# Mutating a minibinder against the bacterial ATP synthase epsilon chain

The target is the bacterial ATP synthase epsilon chain: MLTLEIVTPEGKAYTKEVEDVVLPTAEGEIDILPGHQPLITVIEAGEVQAGTGSGREFLAVDKGFARVLGDAVSVLTEGAIDVAEIDLSQVEEAQKRAEEALERAKNEKMDPAEIEKLEAVARFAIAQQLVKKRR

The starting minibinder is: PSVEELYRELKEEAYEILKKELGDGVEEGVETLVQMFKEGASREEVGEYLFVKYQGKPVENIARAYKEVMEAMIRARRLM

The predicted pose of the binder on its target:
Amino acid sequence: MLTLEIVTPEGKAYTKEVEDVVLPTAEGEIDILPGHQPLITVIEAGEVQAGTGSGREFLAVDKGFARVLGDAVSVLTEGAIDVAEIDLSQVEEAQKRAEEALERAKNEKMDPAEIEKLEAVARFAIAQQLVKKRR
Amino acid sequence: PSVEELYRELKEEAYEILKKELGDGVEEGVETLVQMFKEGASREEVGEYLFVKYQGKPVENIARAYKEVMEAMIRARRLM
């Protein structure tokens, strides 16, 4: 068994004992099984899958990092949400608001940090929609 | 405030953050973070550094340190 923790700066978004974890890396999806050698990798915005005794669970994650060490799989990401909890209407609206704010920023002086935050909101909203529509 | 005062204040803040979340022996990490700030390191580079440097620490503590350091860097950048 692996212990999967998905953590955001706001706290722990997911923690569970699982049979495997599929991580979305820049080089494709990788499946982590018990006994996997130590690994640190960048993860892309996309889908984390966890194999449980009752089936598979799916989470949408933002860009981040994953660490495999012993039977612990730790994910540090800016955002994470269980696919079952995604509301497409709300996510589509959040994407639209973020994109509109970014468009206004072209004509105004906006702090680069605020622009980065808005871009992250839009990126994660897109990832959530893609993962939800697949499931 | 002068650029040198901003660097010193960032160093002090980063030390308090890393000490609180990651414990003793964080001086090297603090110096590296200040240097990364001077060089314009991205959010991703800062996150990667902390996640790798402190890979033996609880991931929740690394995440909080990352959030607080990024907030401190953003505040410092706004004052420049």

All structures and binding effects described here are computed predictions, not measurements.

## Isoleucine 74 to glutamate, alanine 76 to lysine

Mutating binder isoleucine 74 to glutamate and alanine 76 to lysine is predicted to stabilize the complex, so this variant becomes the incumbent, the design to build on and beat. Both sit in helix 4. Ile74 rests against target Ala113, whereas Glu74 forms a salt bridge with target Lys117. Position 76 makes no lasting contact either way. The new charge pair is the likelier cause, although the mutations are not tested separately.

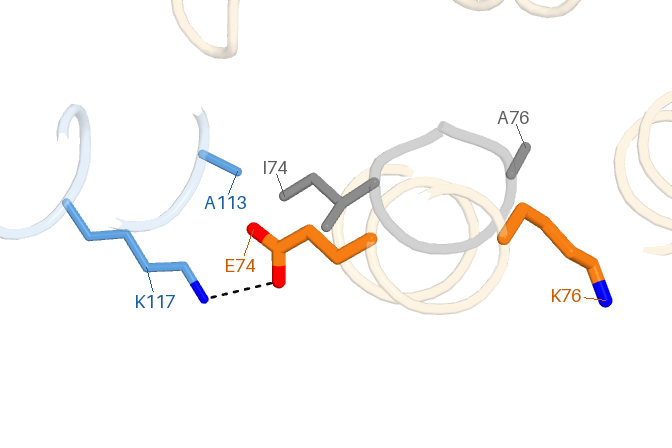
Isoleucine 74 to glutamate and alanine 76 to lysine, with old side chains gray, new ones orange, and target Ala113 and Lys117 blue. Only one of the repeated predictions is pictured each time, with dashes for its possible hydrogen bonds; the text goes by what most predictions agree on, which may be fewer bonds.

## Glutamine 55 to tyrosine, tyrosine 66 to methionine

The predicted effect of glutamine 55 to tyrosine with tyrosine 66 to methionine is detrimental, and the incumbent stays. In a binder loop, Gln55 lies against target Ile40 and makes a backbone hydrogen bond with target Arg67. On helix 4, Tyr66 touches target Pro9 and hydrogen-bonds to target Glu78. Methionine lacks the hydroxyl for that bond, but the variant cannot be placed reliably, and either mutation could be responsible.

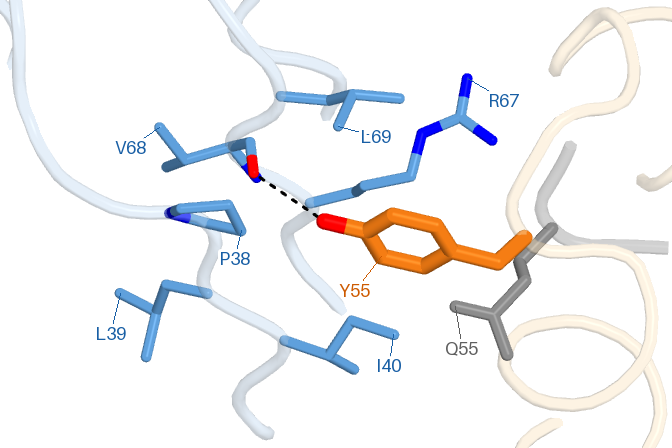
Glutamine 55 to tyrosine, with target residues including Ile40 and Arg67.

## Glutamate 74 to phenylalanine

With glutamate 74 to phenylalanine, the binder is expected to grip the target worse. The salt bridge to target Lys117 disappears, and the ring finds no steady partner. This edge of the site seems to reward charge pairing over hydrophobic bulk, and the binder keeps Glu74.

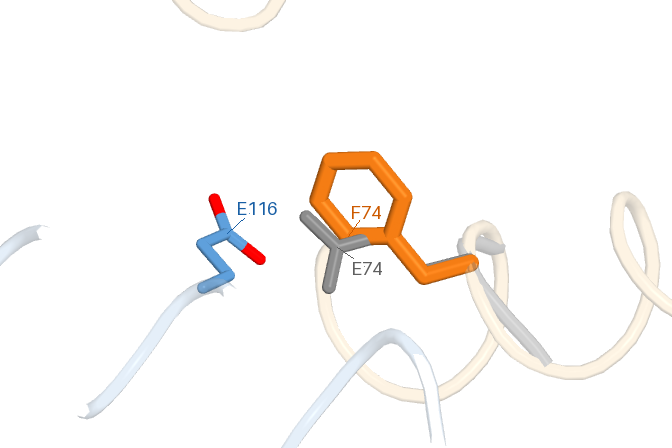
Glutamate 74 to phenylalanine, with target Glu116 and the old binder superimposed on the new pose.

## Glutamate 60 to aspartate, isoleucine 62 to arginine

Changing glutamate 60 to aspartate and isoleucine 62 to arginine strongly destabilizes the modelled complex, so both are dropped. On helix 4, Glu60 contacts target Val7 and pairs with target Lys12, while Ile62 only grazes target Leu76. No dependable binding geometry emerges for the variant. Aspartate may be too short for the same contacts, or arginine may bring charge into hydrophobic surroundings.

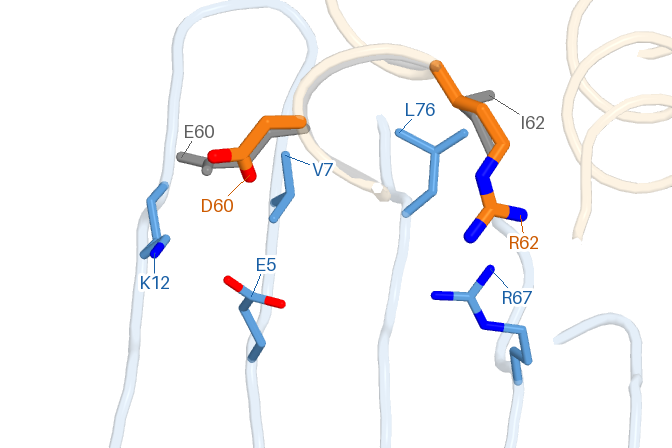
Glutamate 60 to aspartate and isoleucine 62 to arginine, overlaid on the earlier pose with target Val7, Lys12 and Leu76.

## Arginine 43 to lysine

The computed effect of arginine 43 to lysine is severely detrimental. Arg43, on binder helix 3, forms a salt bridge with target Glu78 and leans on target Glu116. Lysine preserves the charge, yet the binder's placement becomes uncertain. Arginine stays, and its longer reach and flat, multiply hydrogen-bonding guanidinium group are probably what matter.

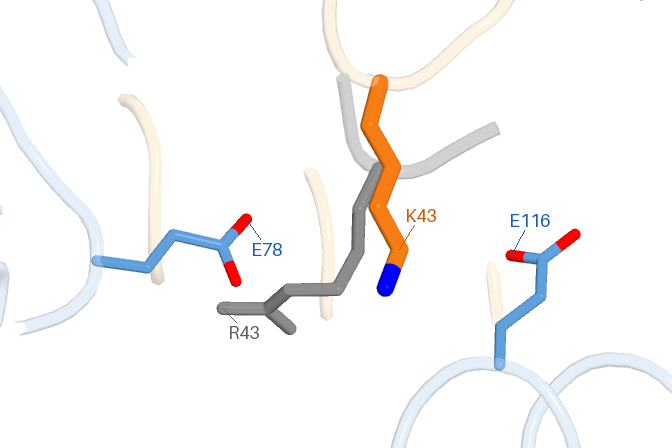
Arginine 43 to lysine, with target Glu78 and Glu116.

## Glutamate 60 to lysine

With glutamate 60 to lysine, the binder is predicted to grip far better, giving a new incumbent. Binder Glu60 pairs with target Lys12 but also sits near the like charge of target Glu5. Lys60 bridges to Glu5 instead and retains contact with target Val7. Turning a repulsion into an attraction plausibly helps in this background, even at the cost of the old pairing.

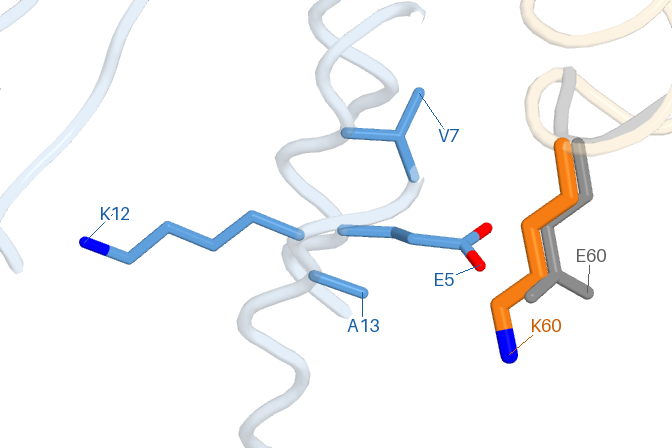
Glutamate 60 to lysine, with target Glu5, Val7 and Lys12.

## Alanine 63 to leucine, tyrosine 66 to valine

Together, alanine 63 to leucine and tyrosine 66 to valine greatly destabilize the predicted complex, and neither is kept. Ala63, on helix 4, lightly touches target Val7, Thr8, Pro9 and Leu76, so leucine may not have room. Valine cannot reproduce the hydrogen bond from binder Tyr66 to target Glu78. Without a trustworthy model of the bound variant, both explanations remain inferences.

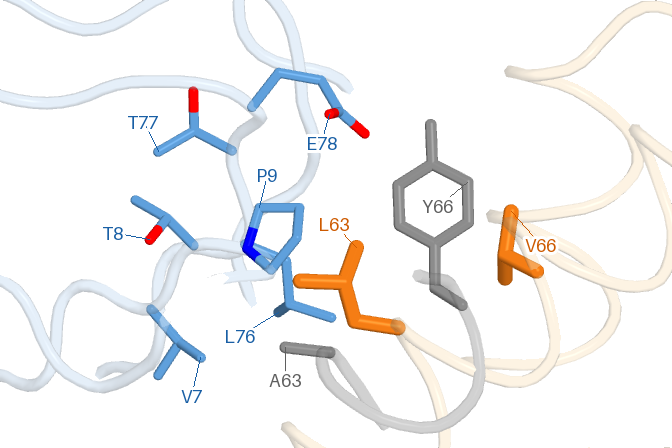
Alanine 63 to leucine and tyrosine 66 to valine, with target Val7, Pro9, Leu76 and Glu78.

## Lysine 57 to glutamate, alanine 63 to glycine

The effect of lysine 57 to glutamate plus alanine 63 to glycine on predicted binding is strongly detrimental, so the incumbent holds. Binder loop residue Lys57 makes a backbone hydrogen bond with target Arg67, which does not explain why its side chain would matter. Glycine removes the methyl group facing target Val7 and may loosen helix 4. The variant's position is unresolved, as is the blame.

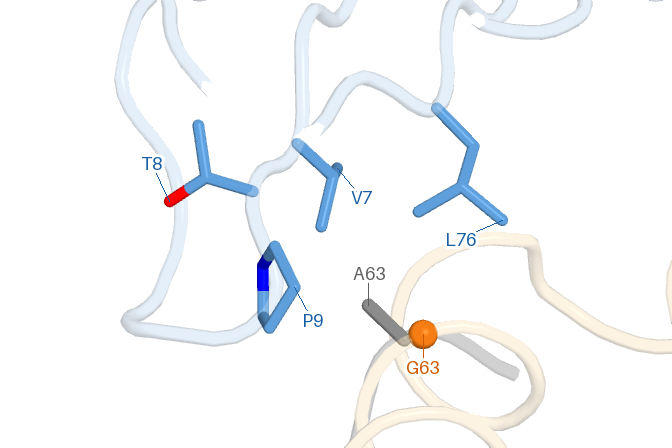
Alanine 63 to glycine, with target Val7, Thr8, Pro9 and Leu76.

## Alanine 63 to leucine, glutamate 74 to tryptophan

With alanine 63 to leucine and glutamate 74 to tryptophan, the modelled grip is far worse, and the variant is discarded. It finds no convincing fit. In the incumbent, Glu74 only brushes target Ala113, leaving little contact to lose. Crowding by binder Leu63 near target Val7 and Pro9 would fit both leucine variants, though the bulky tryptophan could also contribute.

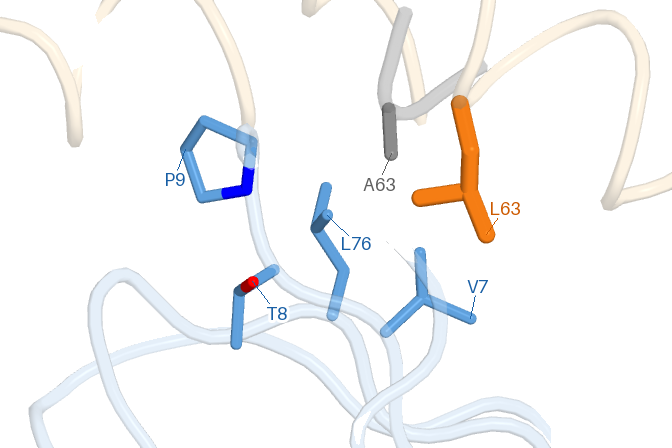
Alanine 63 to leucine, with target Val7, Thr8, Pro9 and Leu76.

## Arginine 43 to glutamine, glutamate 74 to lysine

Mutating arginine 43 to glutamine and glutamate 74 to lysine sharply destabilizes the computed complex, leaving the incumbent in place. The new contacts cannot be assigned, but neutral glutamine cannot form a salt bridge with target Glu78. Binder Lys74 might also repel target Lys117. The result agrees with the earlier sensitivity of Arg43 without isolating it.

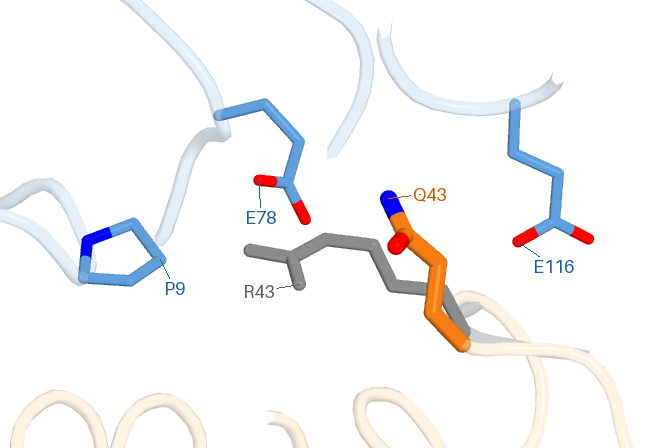
Arginine 43 to glutamine, overlaid on the earlier pose with target Pro9, Glu78 and Glu116.

## Phenylalanine 51 to tryptophan

The predicted effect of phenylalanine 51 to tryptophan is highly detrimental. From helix 3, Phe51 nestles among Ile40, Phe65, Ala66, Arg67 and Leu76 on the target's strands. With tryptophan there is no reliable docking, which suggests that the larger ring does not fit this patch. Phenylalanine stays.

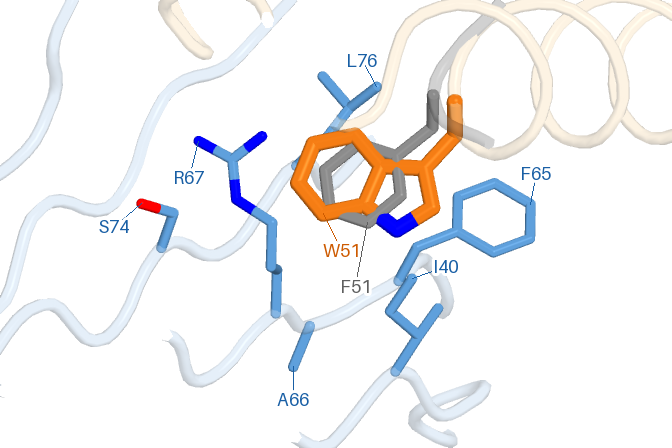
Phenylalanine 51 to tryptophan, with target Ile40, Phe65, Arg67 and Leu76.

## Glycine 47 to methionine

With glycine 47 to methionine, the binder is expected to grip better, and this becomes the incumbent. Gly47, a helical turn from binder Phe51, hardly reaches target Phe65. Met47 lies across target Phe65, Leu76, Thr77 and Glu78, so its flexible, nonpolar side chain probably fills unused space. Binder Arg43 also gains packing against target Glu116, as does binder Glu44 against target Phe65.

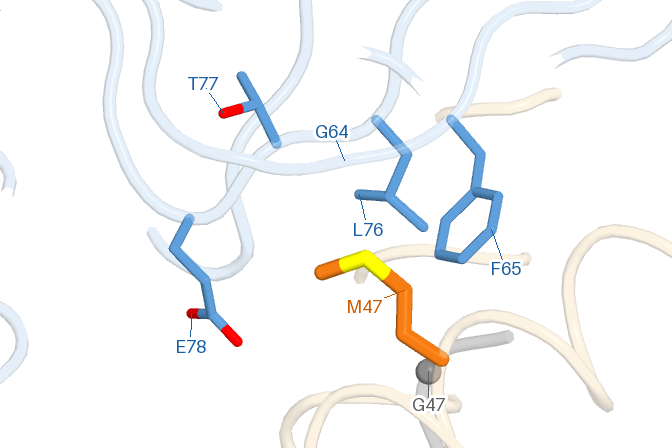
Glycine 47 to methionine, with target Phe65, Leu76, Thr77 and Glu78.

## Methionine 47 to valine, tyrosine 66 to histidine

Changing methionine 47 to valine and tyrosine 66 to histidine greatly destabilizes the modelled complex, and neither carries forward. Val47 still reaches target Phe65 and Leu76 but misses Thr77 and Glu78. His66 loses target Pro9 and only skims Glu78, without the hydrogen bond. Other losses include the salt bridge from binder Lys67 to target Glu10. Both replacements appear too short, though their shares of the damage are unknown.

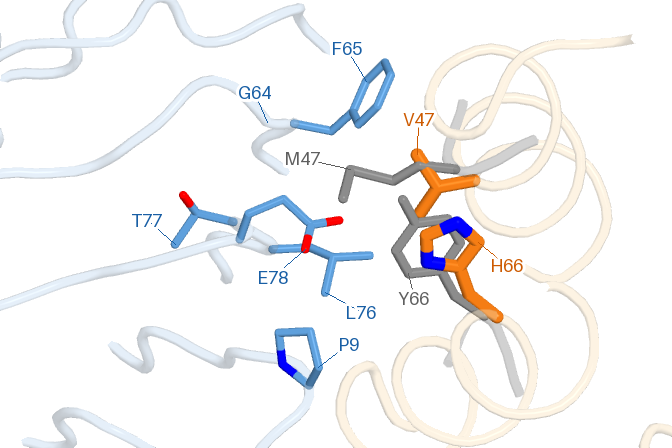
Methionine 47 to valine and tyrosine 66 to histidine, with target Pro9, Phe65, Leu76 and Glu78.

## Tyrosine 66 to arginine

The computed effect of tyrosine 66 to arginine is strongly detrimental, so tyrosine remains. Arg66 forms a salt bridge with target Glu78 but gives up the ring's packing against target Pro9 and Glu78. Binder Glu44, Val59 and Lys67 also lose their packing against target Phe65, Glu5 and Pro9, respectively. A charge pair apparently cannot replace a ring that helps seat the wider interface.

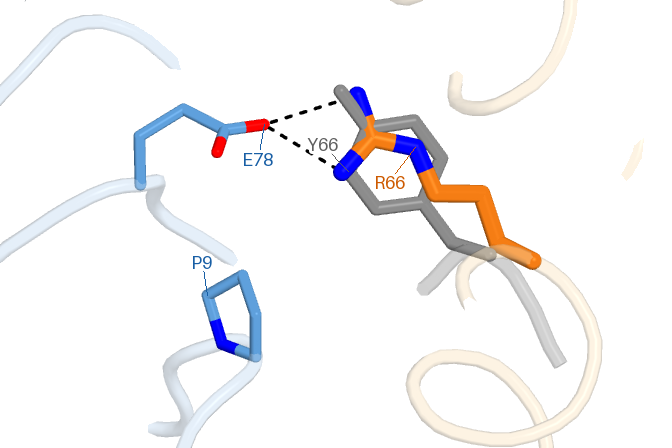
Tyrosine 66 to arginine, with target Pro9 and Glu78.

## Phenylalanine 51 to leucine

With phenylalanine 51 to leucine, the predicted grip is much worse, and the mutation is dropped. Of the whole patch that the ring covers, leucine retains only target Phe65. Binder Glu44 and Val59 lose contacts as well. Hydrophobicity alone seems insufficient without a broad, flat face.

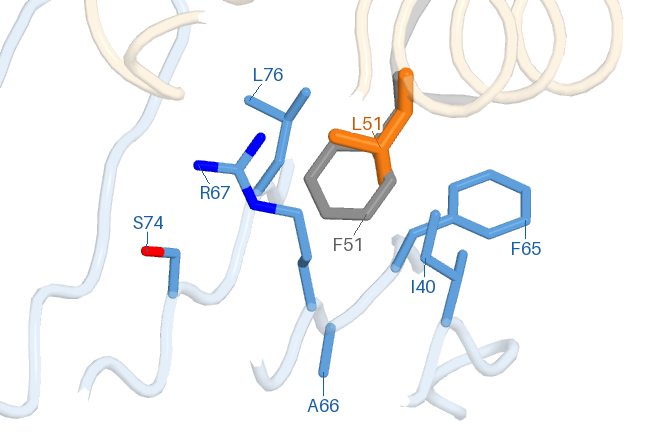
Phenylalanine 51 to leucine, with target Ile40, Phe65, Arg67 and Leu76.

## Valine 52 to arginine

Mutating valine 52 to arginine leaves the predicted stability of the complex about unchanged, and the incumbent stays. Val52, on helix 3, just reaches target Ile40, while arginine settles against it. The extra contact brings no clear benefit, perhaps because ordering a long side chain offsets the gain.

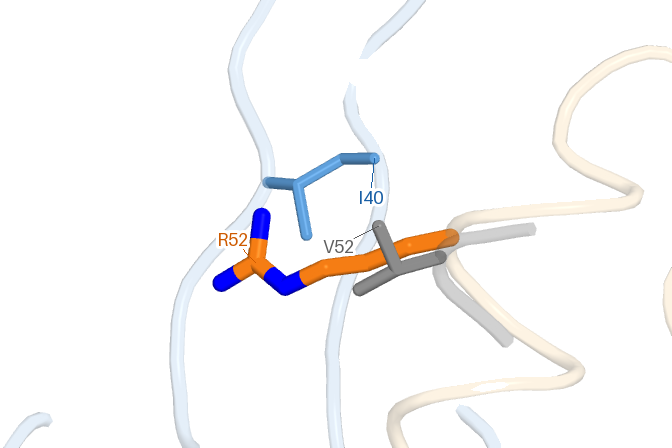
Valine 52 to arginine, with target Ile40.

## Phenylalanine 51 to aspartate

The effect of phenylalanine 51 to aspartate on computed binding is severely detrimental, and it is not kept. The variant has no well-defined place on the target. Aspartate removes the ring and would put a charge against target Ile40, Phe65 and Leu76. The cost of shedding its water probably outweighs any attraction to target Arg67.

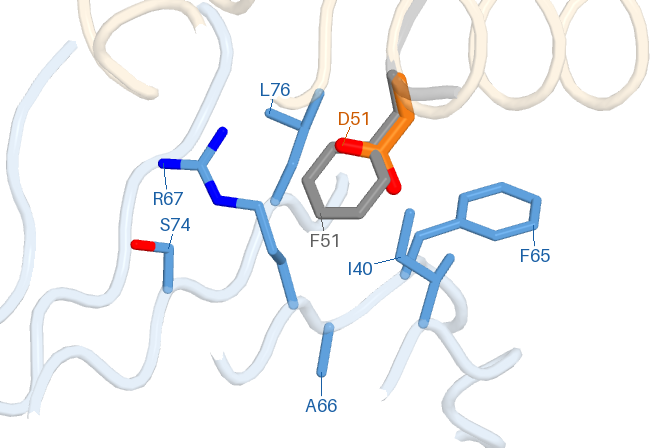
Phenylalanine 51 to aspartate, overlaid on the earlier pose with target Ile40, Phe65, Arg67 and Leu76.

## Glutamate 44 to leucine, lysine 60 to glutamate

With glutamate 44 to leucine and lysine 60 to glutamate, the binder is predicted to grip better, and both enter the incumbent. On helix 3, Leu44 packs against target Lys63, replacing a salt bridge to that residue and a contact with target Phe65. Binder Lys60 by now only grazes target Glu5 and Val7, and Glu60 restores the bridge to target Lys12 despite the nearby Glu5. Lysine's earlier advantage may have faded as the interface changed, or Leu44 may be paying for the reversion.

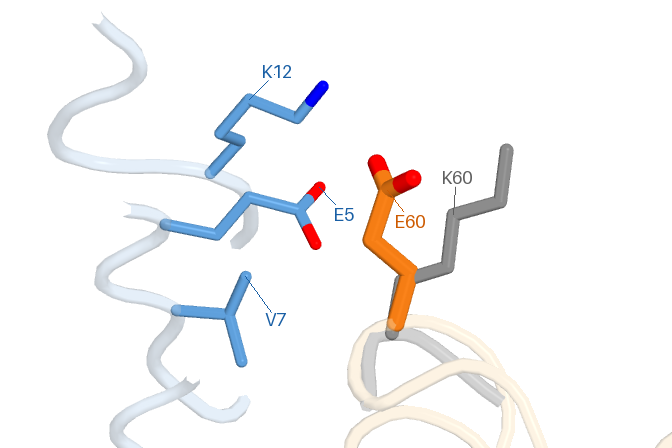
Lysine 60 to glutamate, with target Glu5, Val7 and Lys12.

## Glutamate 60 to isoleucine, glutamate 74 to proline

Changing glutamate 60 to isoleucine and glutamate 74 to proline destabilizes the modelled complex, so both glutamates stay. Ile60 touches target Gly11 and Lys12 but cannot form a salt bridge. Pro74 loses the bridge to target Lys117, makes no steady contact and may distort helix 4. Either mutation could account for the decline.

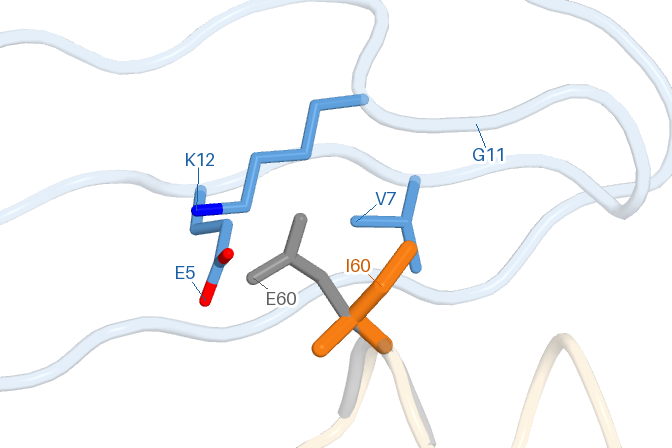
Glutamate 60 to isoleucine, with target Glu5, Val7, Gly11 and Lys12.

## The resulting design

The best design overall carries glutamate 44 to leucine, glycine 47 to methionine, isoleucine 74 to glutamate and alanine 76 to lysine. It is predicted to bind far better than the start, with a confidently modelled interface.

Its sequence is: PSVEELYRELKEEAYEILKKELGDGVEEGVETLVQMFKEGASRLEVMEYLFVKYQGKPVENIARAYKEVMEAMERKRRLM

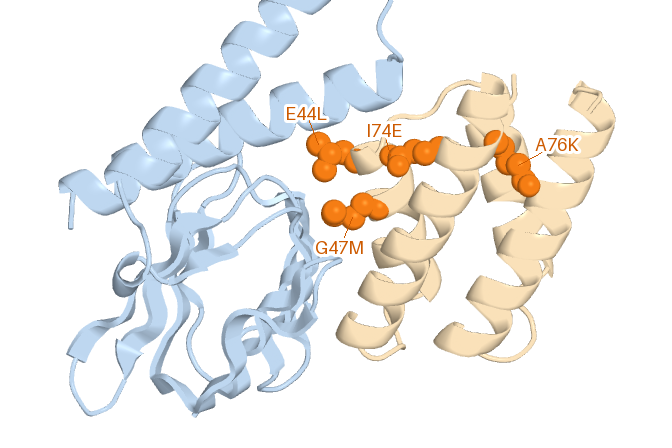
The whole final complex, with the target pale blue, the binder pale orange and side chains that differ from the start as orange spheres.

## What this target wants from a binder

The predictions favor closely fitted packing against the target's strands. Binder Phe51 covers the patch around target Ile40, Phe65 and Leu76, and a long, nonpolar Met47 extends that coverage. Target Glu78 is best served by binder Arg43 and Tyr66, whose ring also meets target Pro9. Binder position 63 probably needs a small, helix-friendly alanine, although it is only tested in double mutants. The same caveat applies to binder Gln55 and Lys57, which make backbone hydrogen bonds with target Arg67.

Around this core, the models favor binder Glu74 near target Lys117 and accept binder Leu44 against target Lys63. Binder position 60 can pair with either target Glu5 or Lys12, so its charge is worth retesting after other changes.

The predictions argue against resizing or charging binder Phe51, replacing Tyr66, or swapping Arg43 even for lysine. At these positions, keeping only the charge or hydrophobicity appears insufficient, because shape and reach matter too.